Researcher: The target is a STAS domain-containing protein from Streptomyces, possibly a single domain of it: MWVIRLWGDFDAHSIHVVERVSYEVLRSSVAPVVFDLRQVTFVNTALLNHLIALRLHRRVGLVGADRLMRLMIEVSGAALPVFVDLAAARSALSADEAPEA

The starting binder is a nanobody: QVQLVESGGGSVQAGGSLRLSCAASGSISSTYRMAWFRQAPGKGREGVAVISGDGSYFDAVKGRFTISQDNAKNTLYLQMNSLKPEDTAMYYCAAVFYLSGRGYRILDISDDYWGQGTQVTVSS

Folding the sequences together gives this model.
């Protein structure tokens, strides 16, 4: 499992740095990715849109999504799982489900 | 496969100094940087320092700890000065993807890119 930990503010001006980090993970591994938002001070739909797009390629989960972020997920209809901590995320996302050919 | 092995931990009186080392083996992509983390009893792992162009540090240890690297020996160091009892923790070496900018920081790490840790104990 990969953990991407964010601190500070993430909006349309700074989302490109999250995209760069996500792209490095996509090139390196097929493992699940957890975004740790516990130290984030501001987010908007720029992050949400990136996570929705990333989920097309990897299993994605969140830790530390605040009330606003959870509301945005609900309103958008995105099926982004939110976990109470990293241990819960590891347990849920590391379950091995290989597709049948 | 990356292997990270920490050393140099031990017990020291408050105000003392320690130097931690981390030997890295295996292939590490040039996009990854060496870093130090710590975990105090009953707490989560927190970042201590990451090797970067400016030697980025987390606030709790700013001005007291110095991170450095010997590329020829593939070894990371943490010089810890003016140690306090609250610095007591297990110290971990890690290989991370780290970016910082105006108003943000990002850290990316695989579960496989951790060392086993070295204990530092600071008594009053």
């Amino acid at each position: 499992m990969w953990v991407i930990r964010l601190w500070g503010d993430f909006d349309a001006h700074s989302i490109h740095v999250v995209e760069r980090v996500s792209y490095e993970v996509l090139r390196s591994s097929v493992a699940p990715v957890v975004f740790d938002l516990r130290q984030v001070t501001f987010v908007n739909t720029a992050l949400l849109n990136h996570l929705i797009a990333l989920r097309l390629h990897r299993r994605v989960g969140l830790v530390g999504a605040d009330r606003l972020m959870r509301l945005m997920i609900e309103v958008s209809g995105a099926a982004l799982p939110v976990f109470v901590d990293l241990a819960a995320a590891r347990s849920a996302l590391s379950a091995d489900e290989a597709p049948e050919a | 496969q990356v292997q990270l092995v920490e050393s140099g931990g031990g017990s020291v009186q408050a105000g003392g100094s320690l130097r931690l080392s981390c030997a890295a083996s295996g292939s590490i992509s040039s996009t990854y940087r060496m870093a130090w983390f710590r975990q105090a009893p009953g707490k989560g792992r927190e970042g201590v320092a990451v090797i970067s162009g400016d030697g980025s540090y987390f606030d709790a240890v700013k001005g007291r700890f110095t991170i450095s690297q010997d590329n020829a020996k593939n070894t990371l160091y943490l010089q810890m000065n003016s140690l306090k009892p609250e610095d007591t923790a297990m110290y971990y070496c890690a290989a991370v993807f780290y970016l910082s900018g105006r108003g943000y920081r990002i850290l990316d790490i695989s579960d496989d890119y951790w060392g086993q840790g070295t204990q530092v104990t600071v008594s009053s």

Where do they meet, numbering each chain sequentially?

Modeller: All structures and binding outcomes here are computed predictions, not measurements. The binder's CDR3 loop runs along the target's first strand, with backbone hydrogen bonds from binder G103, R105, L107, I109 and D111 to target D9, W7, R5, V3 and M1, respectively. Binder I106 sits between strand and helix, among target L6, F10, V17, V18 and V21. Each variant is built on and compared with the baseline, the best design so far.

Researcher: Does F58I/D108F leave binding intact?

Modeller: No, it impairs predicted binding. In the baseline, CDR2's F58 has no steady contact, while CDR3's D108 lies against target W2, I4 and V21. The variant cannot be placed reliably, so neither change can be singled out.

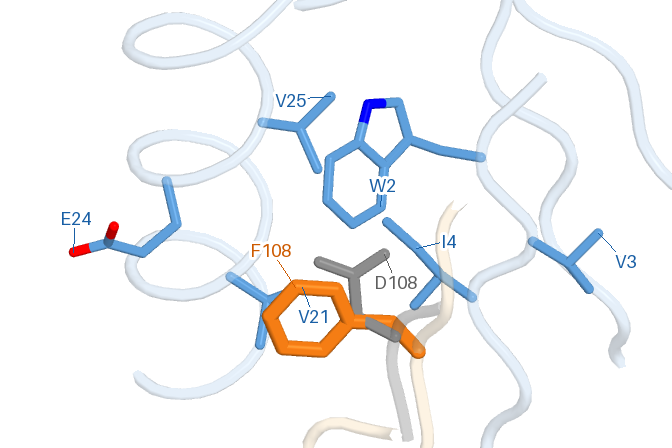
D108F near target W2, I4 and V21, with the old side chain gray, the new one orange and target residues blue. Dashes in these pictures mark polar contacts in a single prediction; the text counts only contacts that most of the models share.

Researcher: How does binding shift, if at all, with Y104H/I106K?

Modeller: It shifts sharply downward in the prediction. Both original CDR3 residues touch target F10 and V17. No dependable pose emerges, but lysine's charge plausibly suits that hydrophobic patch poorly.

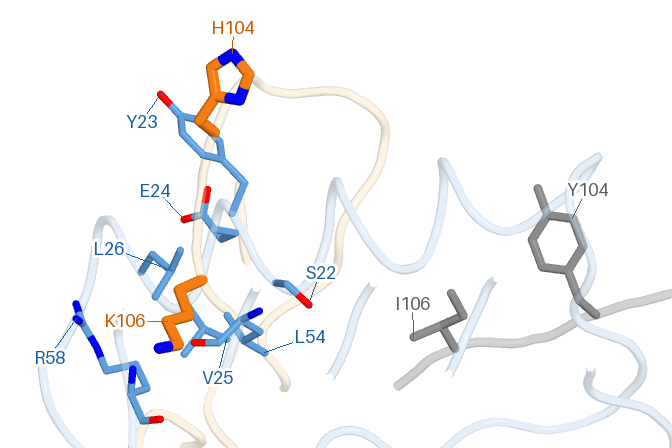
Y104H/I106K laid onto the baseline pose, with target Y23, E24, V25 and L26.

Researcher: With Y32D, would the binder hold on more firmly?

Modeller: No, it is predicted to hold far less firmly. Y32 in CDR1 rests against target W2. Trading an aromatic ring for a short, charged group may forfeit that contact, though the variant's placement is uncertain.

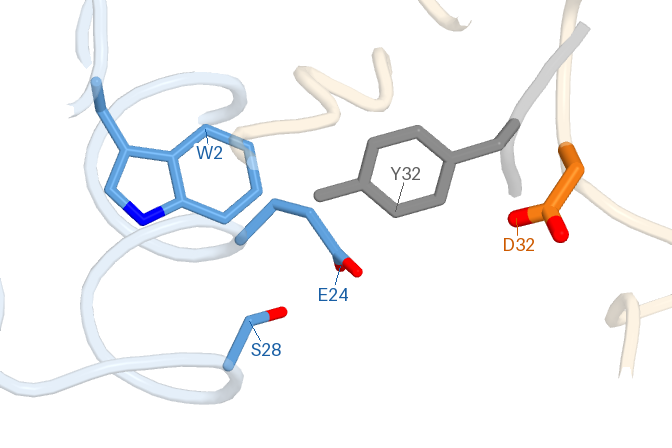
Y32D laid onto the baseline pose, with target W2, E24 and S28.

Researcher: Would D108A be a gain or a loss?

Modeller: A large predicted gain, and it becomes the baseline. Alanine keeps contact with target W2 and I4, though not V21. Binder F97 now reaches target W2, and binder D111 adds a hydrogen bond to the backbone of target M1. The likely benefit is removing a charge from nonpolar surroundings without adding bulk.

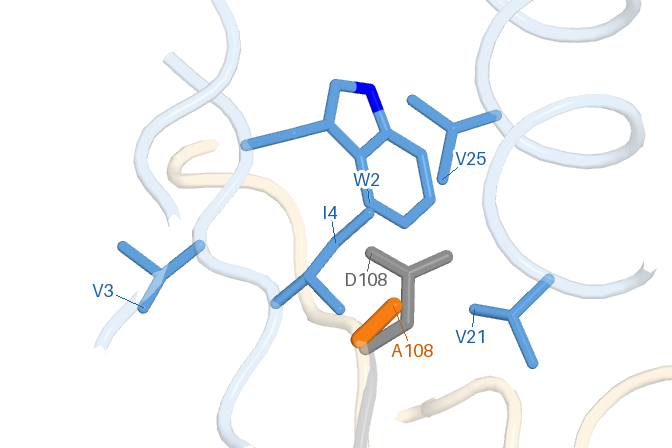
D108A near target W2, I4 and V21.

Researcher: What is the expected effect of F58I alone?

Modeller: It is expected to diminish binding. In this baseline, binder F58 leans on target W7. Isoleucine loses that contact, probably because it lacks the ring's reach.

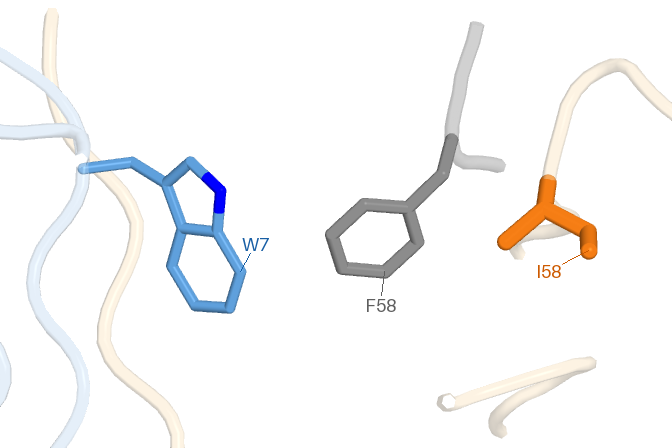
F58I with target W7.

Researcher: True or false: F97M makes the binder weaker.

Modeller: False; predicted binding barely shifts, and the baseline keeps F97. At this CDR3 position, methionine still touches target W2 and E24 and trades V25 for V21, while binder L99 loses target V21. Either hydrophobic side chain seems adequate.

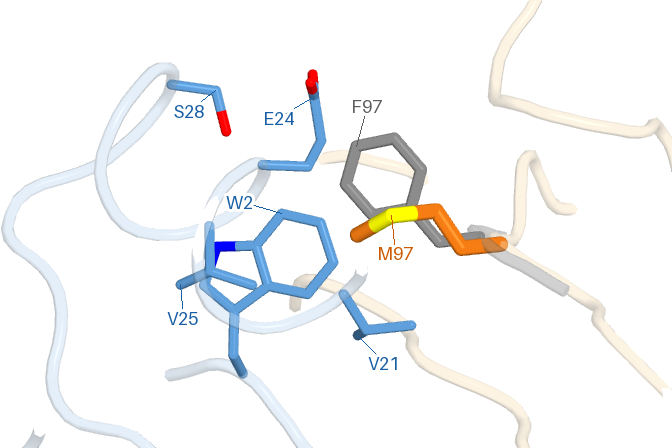
F97M near target W2, V21, E24 and V25.

Researcher: Does binding stay intact with A108W/S110W?

Modeller: No, modelled binding declines. W108 adds target V21 to alanine's contacts, and W110 extends from target W2 to M1 and A31. However, binder F97 loses target E24, binder L99 loses target V21, and binder D111 loses a hydrogen bond to target M1. The large rings may crowd their neighbours.

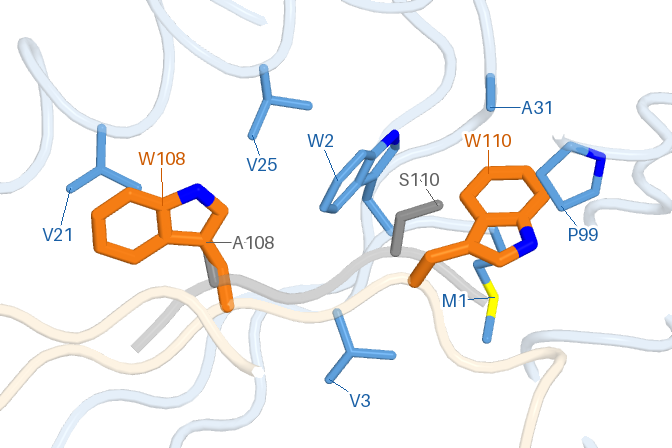
A108W/S110W near target M1, W2, V21 and A31.

Researcher: Which way, if any, does D111Y move binding?

Modeller: Downward, by prediction. Binder D111 hydrogen-bonds to target M1 and forms a salt bridge with target R90. Tyrosine touches both, and target V3, but makes none of those bonds. Surface contact apparently cannot replace them.

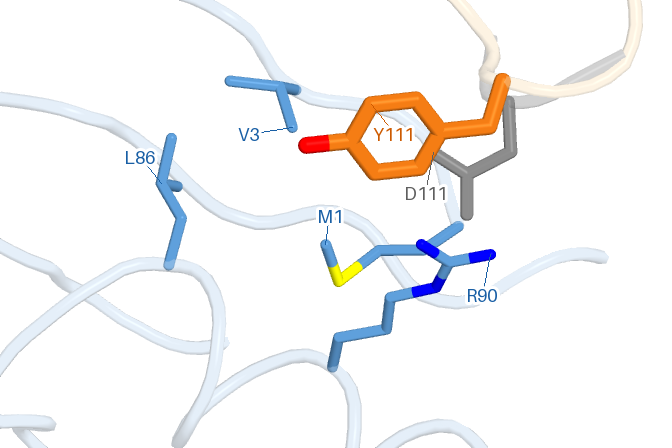
D111Y near target M1, V3 and R90.

Researcher: Would I106H give a firmer hold?

Modeller: No, the predicted hold is much weaker. Histidine meets the same target residues as isoleucine, L6, F10, V17, V18 and V21, so contacts alone don't explain it. Burying a polar ring in this hydrophobic pocket is probably costly.

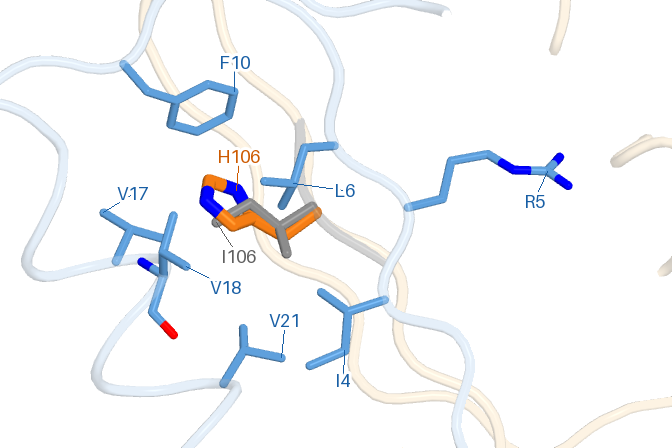
I106H among target L6, F10, V17, V18 and V21.

Researcher: Is F58I/G103S a gain or a loss?

Modeller: A predicted loss. Serine keeps glycine's backbone bond to target D9, while binder position 58 again loses target W7. F58I is unfavourable alone, so G103S need not be responsible.

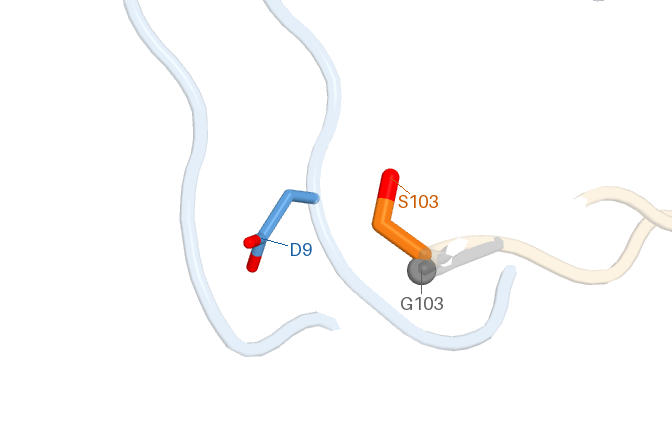
G103S with target D9.

Researcher: What should I expect from A108K?

Modeller: Expect weaker binding. Lysine keeps target W2 and I4, reaches V21 and V25, and forms a salt bridge with E24. Yet binder F97 loses target W2 and E24, and binder L99 loses target V21. A long, charged side chain here seems to disrupt more than it supplies.

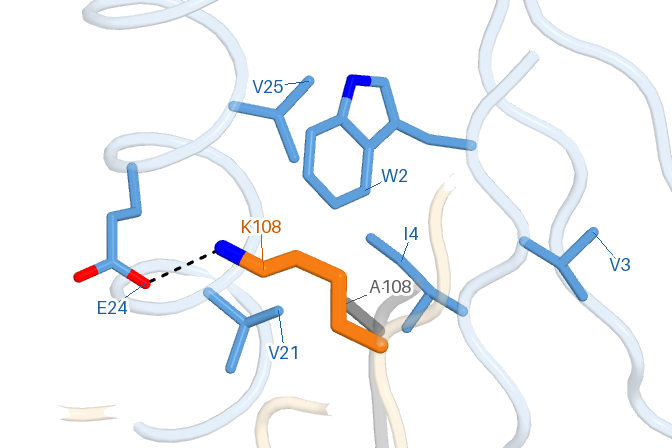
A108K near target W2, I4, V21, E24 and V25.

Researcher: True or false: L107E/I109D weakens binding.

Modeller: True, predicted binding becomes much weaker. Both CDR3 positions keep their backbone bonds, E107 still touches target W7, and D109 gains a salt bridge with target R5. But binder D111 lets go of target M1 entirely. The added negative charges may unsettle that end of the strand pairing.

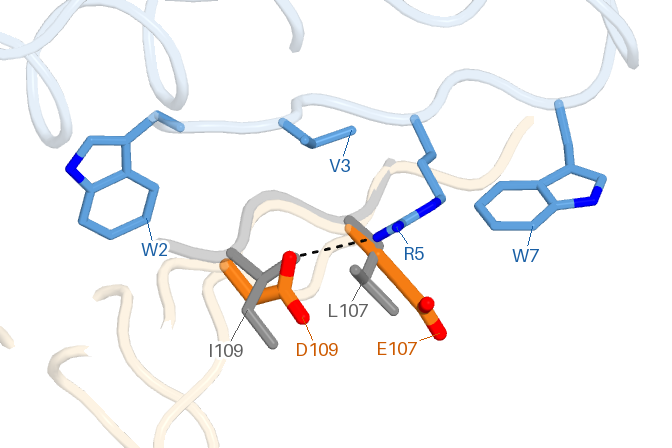
L107E/I109D near target V3, R5 and W7.

Researcher: Does V96G/G103N leave binding intact?

Modeller: Yes, and predicted binding improves greatly, so both CDR3 changes join D108A in the baseline. Position 96 has no steady target contact before or after, and N103 keeps the backbone bond to target D9. Elsewhere, binder framework residue F37 gains target R5 and binder L99 gains target V17, while binder Y113 leaves target W2. The loop may settle differently, but neither change can be credited alone.

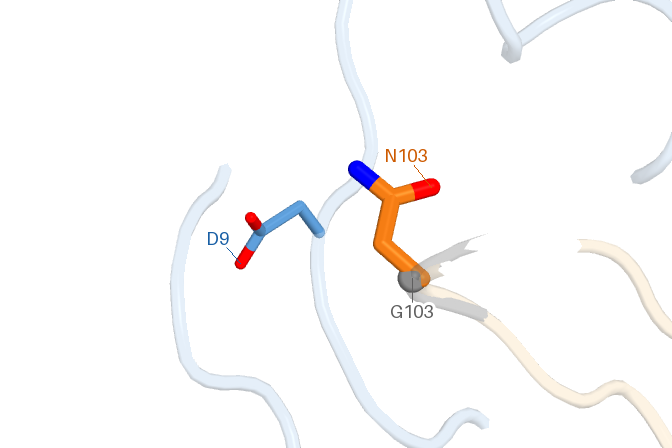
G103N with target D9.

Researcher: How does binding respond to Y104L/L107V?

Modeller: It falls steeply in the prediction. L104 keeps target F10 and V17 but loses tyrosine's contact with S14, while V107 retains leucine's contacts. Binder F37, F58 and L99 lose target R5, W7 and R20, respectively. New contacts from binder Y32 and Y113 apparently fail to compensate, and the smaller side chains may support the loop less well.

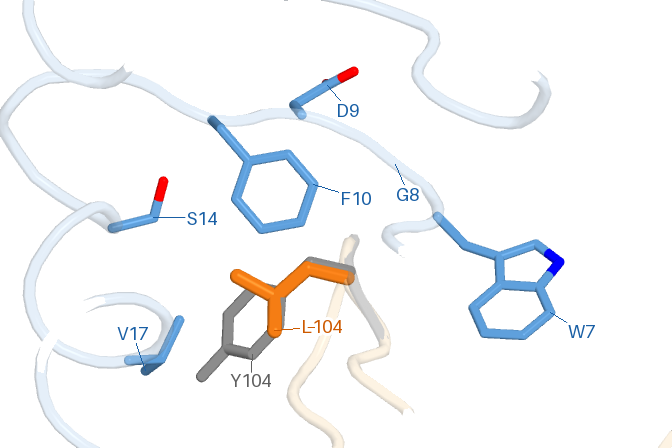
Y104L near target F10, S14 and V17.

Researcher: Would the binder grip more firmly with I106W/A108F?

Modeller: No, far less firmly, as modelled. In the baseline, I106 fills the hydrophobic pocket and A108 tucks against target W2 and I4. The variant has no trustworthy pose, so overcrowding by the rings is only an inference.

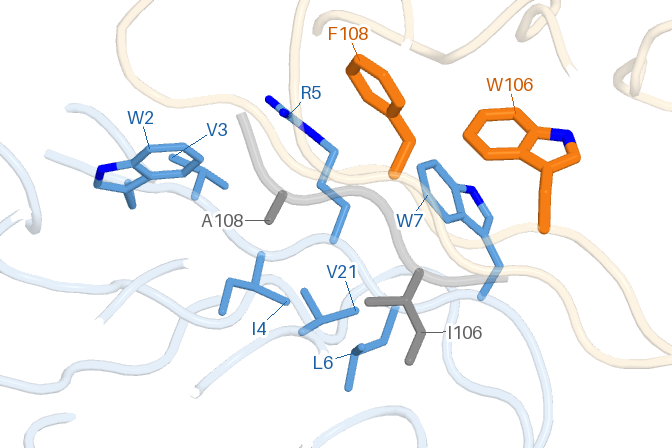
I106W/A108F laid onto the baseline pose, with target W2, I4, L6 and V21.

Researcher: Would A108S count as a gain or a loss?

Modeller: A computed loss. Serine touches target W2 and I4 just as alanine does, so the contacts offer no explanation. Its hydroxyl may be poorly accommodated in this nonpolar spot.

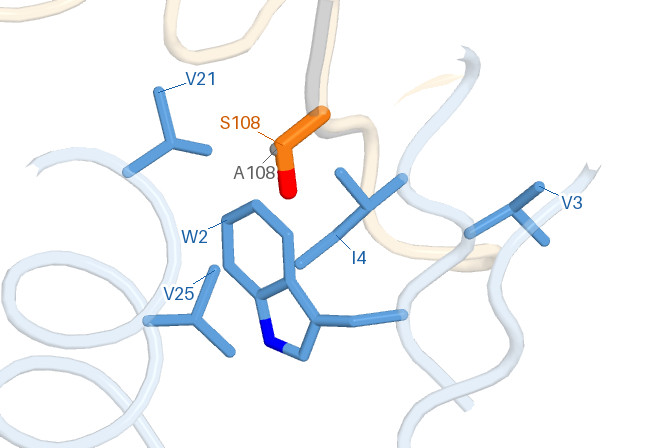
A108S near target W2 and I4.

Researcher: What is F58L/D111L expected to do?

Modeller: It is expected to diminish binding greatly. L58 loses target W7. L111 keeps the backbone bond to target M1 and touches target V3 and R90, but cannot form the salt bridge. Binder F37, L99 and Y104 also shed contacts. Both changes may contribute, given the earlier results at these positions.

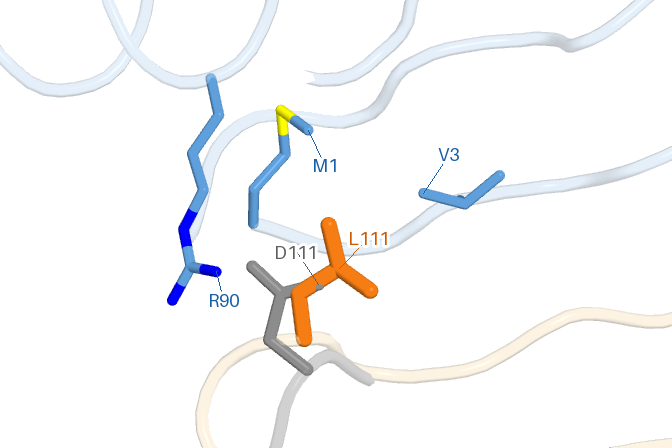
D111L near target M1, V3 and R90.

Researcher: Which design is best overall?

Modeller: V96G/G103N/D108A, which has a confidently modelled interface and is predicted to bind far better than the start: QVQLVESGGGSVQAGGSLRLSCAASGSISSTYRMAWFRQAPGKGREGVAVISGDGSYFDAVKGRFTISQDNAKNTLYLQMNSLKPEDTAMYYCAAGFYLSGRNYRILAISDDYWGQGTQVTVSS

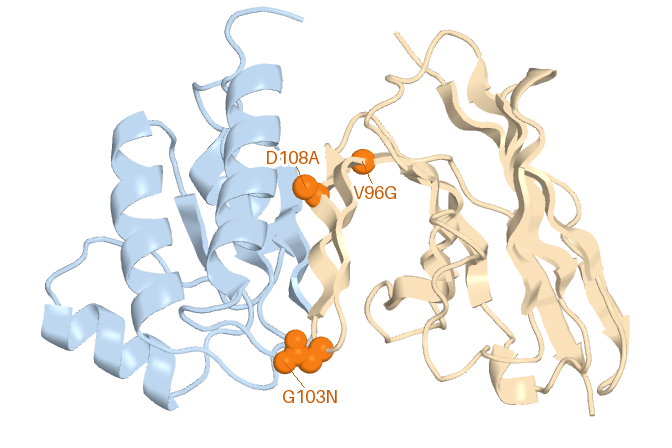
The final complex, with the target pale blue, the binder pale orange and the side chains that differ from the start as orange spheres.

Researcher: What does this target want from a binder?

Modeller: The predictions favor a CDR3 that pairs its backbone with the target's first strand and fits nonpolar side chains against the strand and helix. On the binder, that means isoleucine at 106 for the pocket and a small, nonpolar alanine at 108. They also favor F58 against target W7, D111 bonded to target M1 and R90, and phenylalanine or methionine at 97. G96 and N103 are supported only as a pair, and the case for keeping Y104, L107, I109 and S110 also rests on combined changes.

They disfavor polar groups at 106, bulk or polarity at 108, aspartate at 32, and acids at 107 and 109 together. An added contact or salt bridge can accompany weaker predicted binding when neighbouring contacts are lost.